# Shaping a nanobody against a Burkholderiales pathogenicity locus protein

The starting design is a nanobody set against a pathogenicity locus protein from Burkholderiales.

Target: MFSQKSPTTSSSEYTAAIEDLQRIPGVGPSIAQDLYEQGWRRVDELKGVDPQALYQRQCELQGGHVDRCRLYVARCAVYFAESPHPDPEKLKWWNWKHGH

Starting nanobody: QVQLQESGGGLVQPGGSLRLSCAASGLTFSRYYASWYRQAPGKERELVATTLLSEGSTQYADSVKGRFTISRDNAKNTVSLQMNSLKPEDTAVYYCNLLSLYRSEPGNYWGQGTQVTVSS

A model of the two together, with the target as the first chain:
Amino acid sequence: MFSQKSPTTSSSEYTAAIEDLQRIPGVGPSIAQDLYEQGWRRVDELKGVDPQALYQRQCELQGGHVDRCRLYVARCAVYFAESPHPDPEKLKWWNWKHGH
Amino acid sequence: QVQLQESGGGLVQPGGSLRLSCAASGLTFSRYYASWYRQAPGKERELVATTLLSEGSTQYADSVKGRFTISRDNAKNTVSLQMNSLKPEDTAVYYCNLLSLYRSEPGNYWGQGTQVTVSS
């Protein structure tokens, strides 16, 4: 089973990161915690990230398969991070099933 | 071109220690998750330890927690695994893995593996 060593981050820094990551469409507390555990702290850090690689990293950390909808959320997340004025239709994570 | 060079494997008695090292070239090392995996005969490869992108953060398999320590040196492009209190069940081929999540430099690179054998 995979375990995590605690970072040196304070409680207030943790809370701020989780709140920021939850700004991503389709990202609630559970997915925000997953992103935090991968090392992400702010939405803008996802700029330039390959969503397929982000999904695969989560699979590796969990030691198994993760639902494909998480890939769609990852695609939406990267789009959101890269778009100062996003198209509202592209904020619907389910529209990313085919990689738009 | 990307090259990974692993070292430090060998035969050791139970309770002993080994330090594995993986040196990388041909990439922007700081943009990679650096990890150690292992594969025992007849088993699937498993993640042993990884460095997270956030400074100071690491993750370990439960079976090695408290005994193994992963570290990275971005100036030397190396990742190391200090293995203490080794047990026979730690016997496996250990692989260095570098994974980039960035589109500008994508990659998932593996070393050739180094054998660790824990036996009397």

Numbering is sequential along each chain, with no antibody scheme. Every structure and effect here is computed, and none has been confirmed by experiment.

The binder's CDR3 lies along the target's G48–D50 loop and reaches E82. CDR1 and CDR2 meet target Q38, W40 and R57, while the framework pairs with the target's N-terminal strand. This design is the current lead until a step betters it.

## 1. Y102F

Binder Y102, in CDR3, packs against target V49. Removing its hydroxyl leaves predicted binding essentially unchanged. F102 keeps target V49 and adds G48, suggesting the hydroxyl is dispensable.

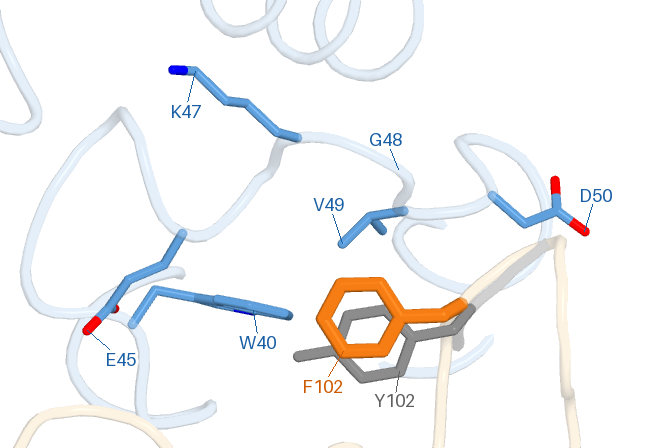
Y102F near target G48 and V49, with the old side chain gray, the new one orange and target residues blue. Dashes in these pictures mark polar contacts in a single prediction; some don't hold up in repeat predictions, and the text doesn't count them.

## 2. S57Q

Binder S57, in CDR2, only grazes target P7 and R41. With glutamine, the modelled interface holds steady. Q57 hydrogen-bonds to target T9 and R41, but such bonds may merely replace those to water.

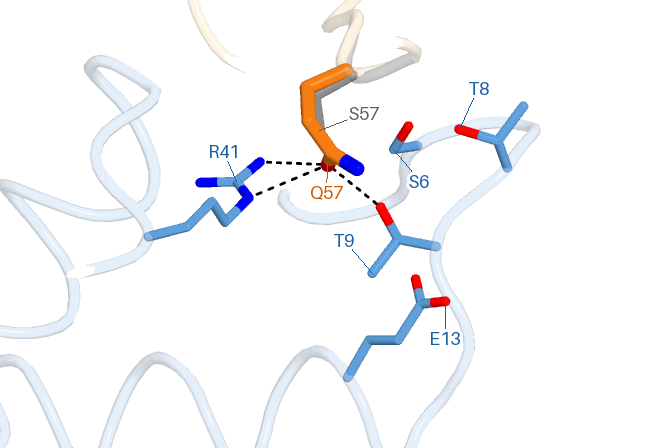
S57Q near target T9 and R41, with the old binder laid onto the new pose.

## 3. Y33E

In CDR1, binder Y33 hydrogen-bonds to the backbone of target Q38 and rests against target R57. Predicted binding is sharply reduced by glutamate. No reliable pose emerges; an acid probably cannot replace a ring that both packs and donates a hydrogen bond.

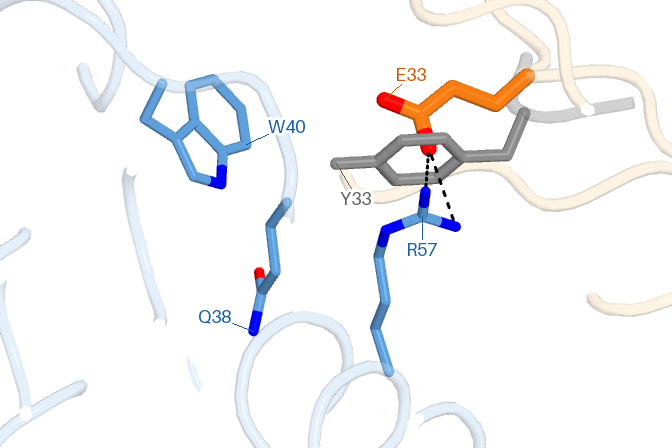
Y33E beside target Q38, W40 and R57.

## 4. R103F

Binder R103, in CDR3, hydrogen-bonds to the target backbone at G48 and V49, packs against G48 and D50, and forms a salt bridge with E82. With phenylalanine, the modelled interface deteriorates. The placement becomes uncertain, plausibly because the charge pair is gone.

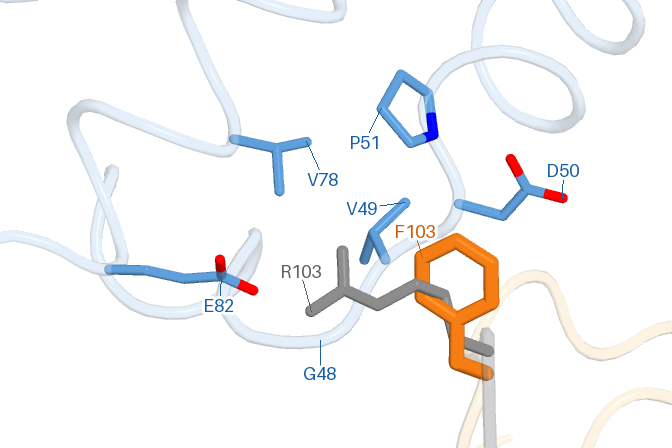
R103F beside target G48, D50 and E82.

## 5. S35K and R103K

Both swaps introduce lysine: at binder S35, in CDR1, which skims target R57, and at R103, the partner of target E82. Predicted binding is reduced. K103 keeps the salt bridge but loses the hydrogen bond to target V49, while K35 brings positive charge near target R57. Either could be responsible.

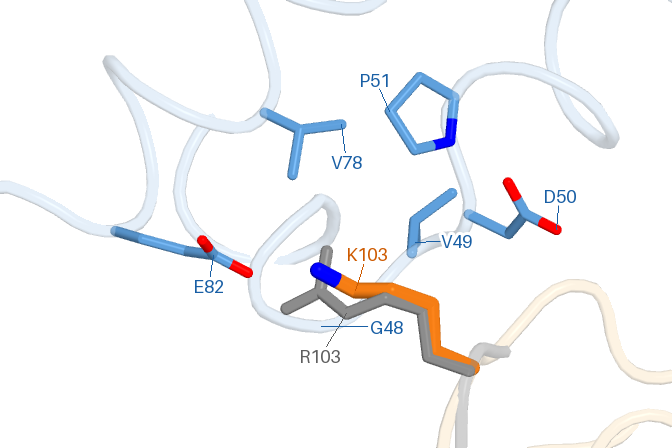
R103K beside target V49, D50 and E82.

## 6. L52N

Binder L52, in CDR2, leans on target Q38. Asparagine leaves predicted binding about level. N52 hydrogen-bonds to that residue's backbone while some CDR3 contacts slip, so gains and losses may cancel.

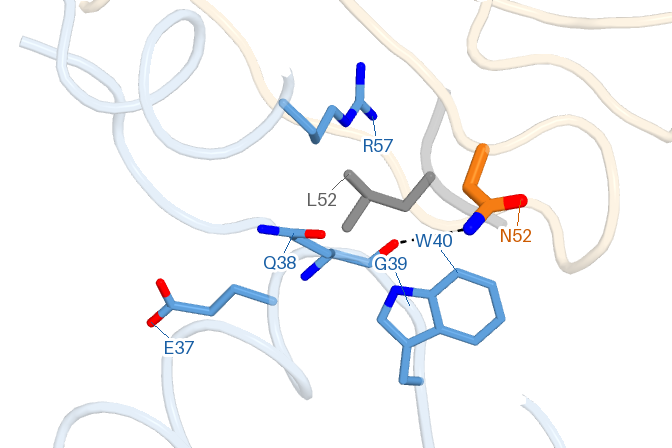
L52N near target Q38 and G39.

## 7. T50D and Q59S

In CDR2, binder T50 hydrogen-bonds to target R57, and binder Q59 packs against target F2 and bonds to the backbone of target E37. The modelled interface deteriorates when both are swapped. No dependable pose remains. Serine may be too short to cover target F2, but the two effects cannot be separated.

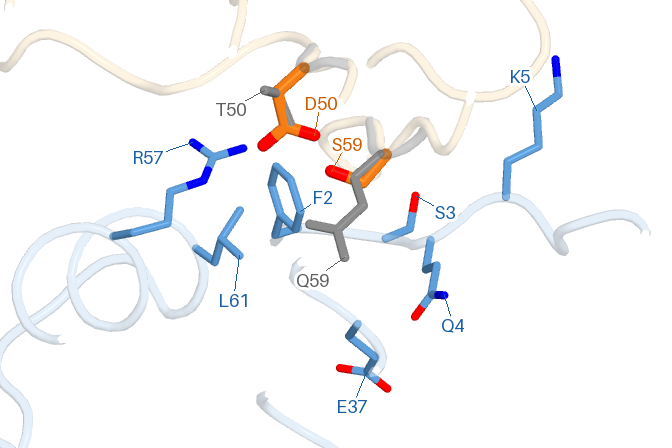
T50D and Q59S near target F2, E37 and R57, with the variant laid onto the earlier design's pose.

## 8. S35W

Tryptophan replaces binder S35, which has only glancing contact with target R57. Predicted binding is reduced, and the complex has no settled arrangement. Taken with the lysine variant, this suggests little room for a large side chain.

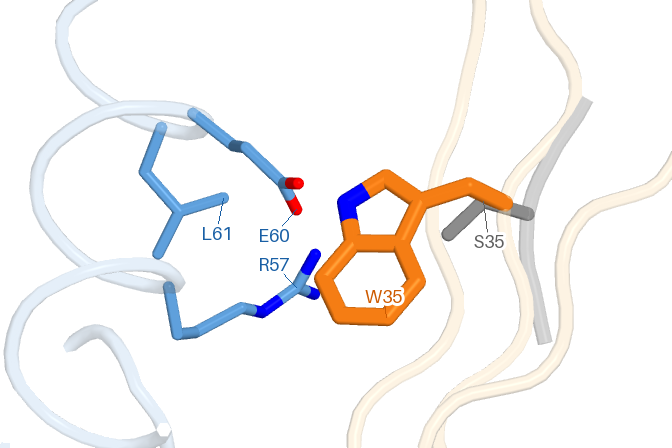
S35W near target R57, E60 and L61, with the variant laid onto the earlier design's pose.

## 9. Y33D

Aspartate takes the place of binder Y33, which bridges target Q38 and R57. The modelled interface deteriorates, leaving no trustworthy pose. Both acids fare poorly despite the nearby arginine, so the tyrosine's packing and hydroxyl seem to matter more than opposite charge.

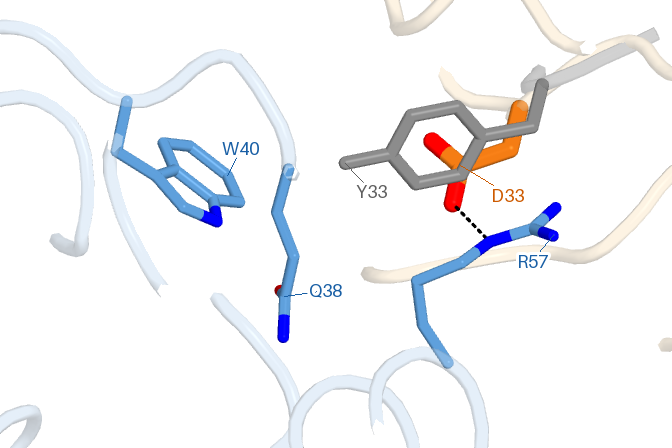
Y33D beside target Q38, W40 and R57.

## 10. T50E and S57I

Binder T50 hydrogen-bonds to target R57, and binder S57 brushes target P7 and R41. Swapping both leaves predicted binding practically unchanged. E50 forms a salt bridge with target R57 and I57 packs against target R41. Binder Y37 loses its hydrogen bond to target E60, perhaps offsetting those gains.

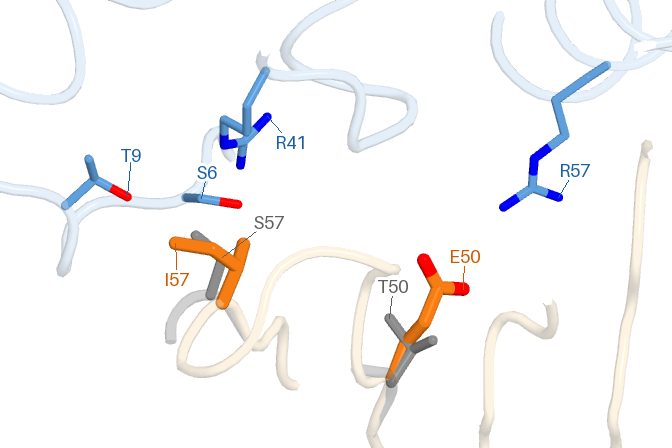
T50E and S57I near target R57 and R41, with the old binder laid onto the new pose.

## 11. L99F and L101V

In CDR3, binder L99 packs against target R57. Binder L101 touches target W40, A53 and L54 and pairs backbones with target D50. Predicted binding is improved, and this pair enters the current lead.

F99 lies against target A53 and Q56. V101 trades target L54 for V49 and keeps its other contacts. A broader ring beside a smaller branched residue may fit this helix face better, though neither swap is tested alone.

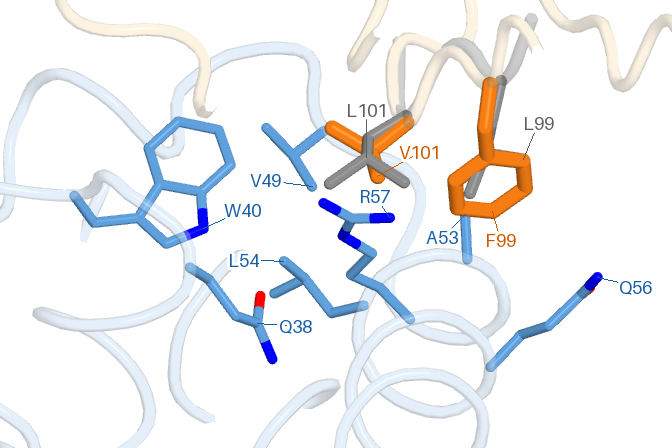
L99F and L101V against target W40, V49, A53 and Q56.

## 12. R103F

In the new CDR3 setting, binder R103 still grips the target's G48–D50 loop and E82. With phenylalanine, predicted binding is reduced. F103 keeps the backbone bond to target G48 and packs against V49, D50 and P51, which apparently cannot repay the lost salt bridge and hydrogen bond to V49.

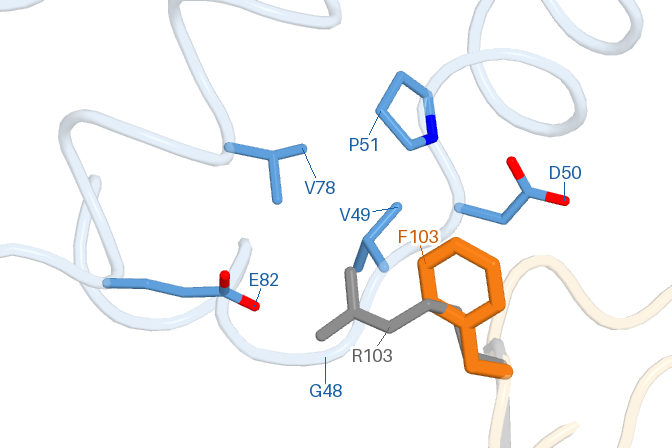
R103F against target V49, D50 and P51.

## 13. T58A

Binder T58, in CDR2, makes no lasting contact with the target. The modelled interface improves with alanine, which joins the current lead. A58 has no stable contact either, although binder T51 gains a backbone hydrogen bond to target R57. The effect may be indirect; the contacts do not clearly explain it.

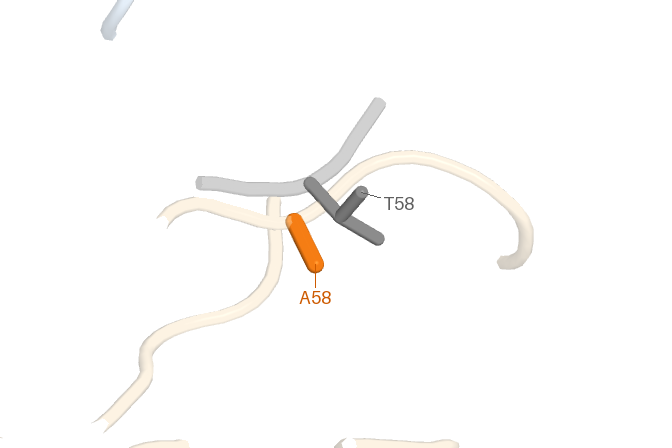
T58A, with no target residue close enough to be drawn.

## 14. F99W and Y102R

In the current lead, binder F99 covers target A53, Q56 and R57, and binder Y102 packs against target W40 and V49. The modelled interface deteriorates severely with these swaps.

The pose shifts: W99 retains only target R57, and R102 bonds to the target backbone at E45 and K47. Binder Y33, Y37 and T50 all lose contacts. Extra bulk, the lost ring at binder position 102, or both may dislodge the loop.

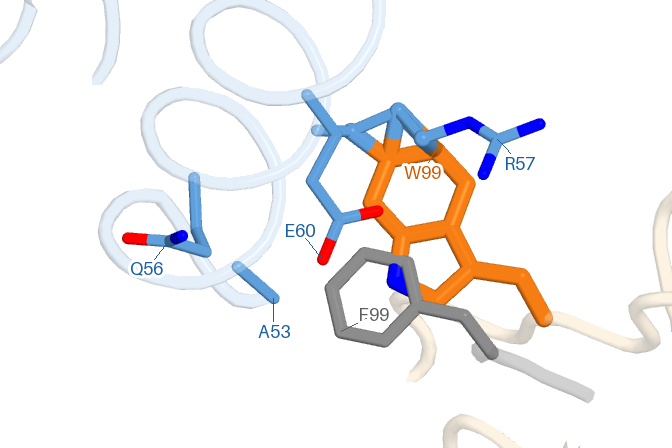
F99W near target A53, Q56 and R57.

## 15. R103E

This step reverses the charge of binder R103, which sits against target D50 and pairs with target E82. Predicted binding is greatly reduced. E103 keeps the backbone bond to target G48, but loses the salt bridge and puts negative charge beside target D50. Repulsion probably compounds the loss.

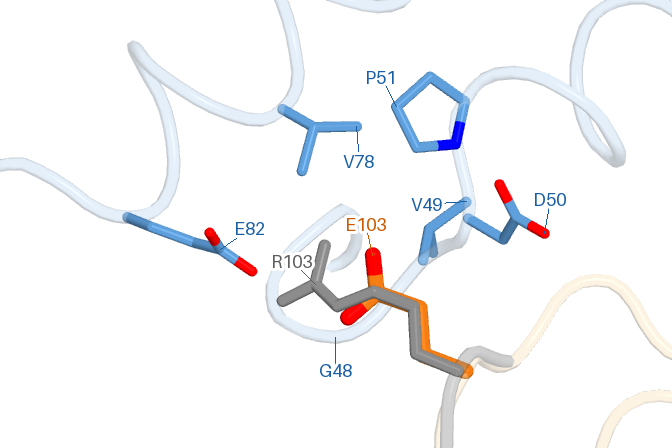
R103E beside target D50 and E82.

## 16. L53F

Binder L53, in CDR2, touched target W40 at the start but has no persistent contact in the current lead. Phenylalanine improves predicted binding and is kept.

F53 only brushes target W40, which hardly explains the gain. Farther away, binder Y60 and D62 regain hydrogen bonds to target S3, and Y60 packs against target K5, while binder T51 loses its bond to target R57. The binder may be sitting better along the N-terminal strand.

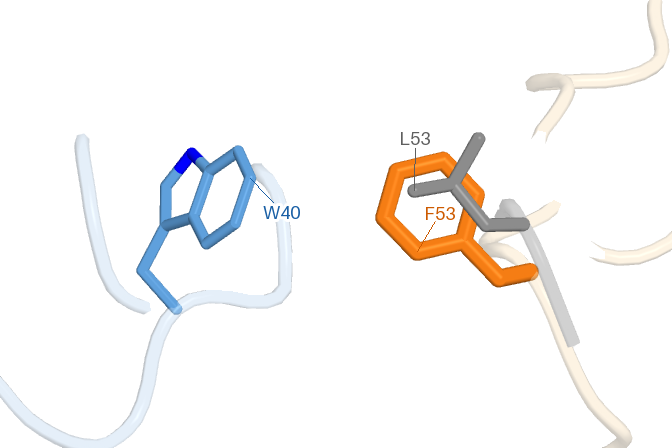
L53F near target W40.

## What the target wants

The best design carries L53F, T58A, L99F and L101V. Its predicted binding is greatly improved over the start, and its interface is modelled with confidence.

Final nanobody: QVQLQESGGGLVQPGGSLRLSCAASGLTFSRYYASWYRQAPGKERELVATTLFSEGSAQYADSVKGRFTISRDNAKNTVSLQMNSLKPEDTAVYYCNLFSVYRSEPGNYWGQGTQVTVSS

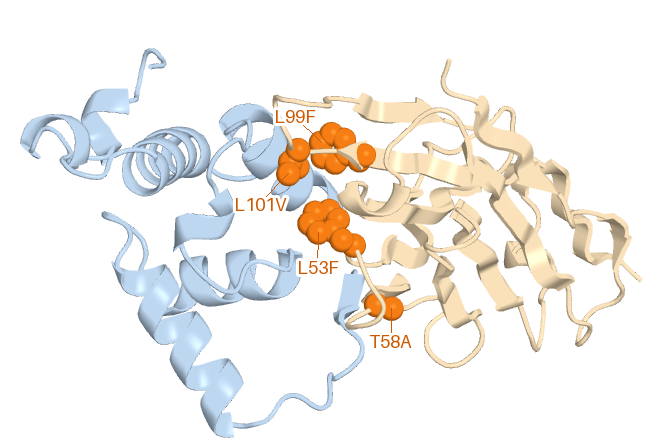
The final complex, with the target pale blue, the binder pale orange and side chains that differ from the start as orange spheres.

The predictions favor a nonpolar CDR3 patch ending in a positive charge. Binder F99, V101 and a ring at 102 cover target W40, V49 and the helix around A53, while binder R103 holds the G48–D50 loop and reaches E82. They also favor tyrosine at binder position 33, spanning target Q38 and R57, with a polar partner for that arginine at binder position 50.

Along the target's N-terminal strand, binder A58 and Y60 pair backbones with K5 and S3, and binder L47 and Q59 cover target F2. Phenylalanine suits binder position 53, for unclear reasons, while positions 52 and 57 tolerate the changes tried.

The predictions argue against acids at binder positions 33 and 103, phenylalanine at 103, bulk at 35, and the pairs T50D with Q59S and F99W with Y102R.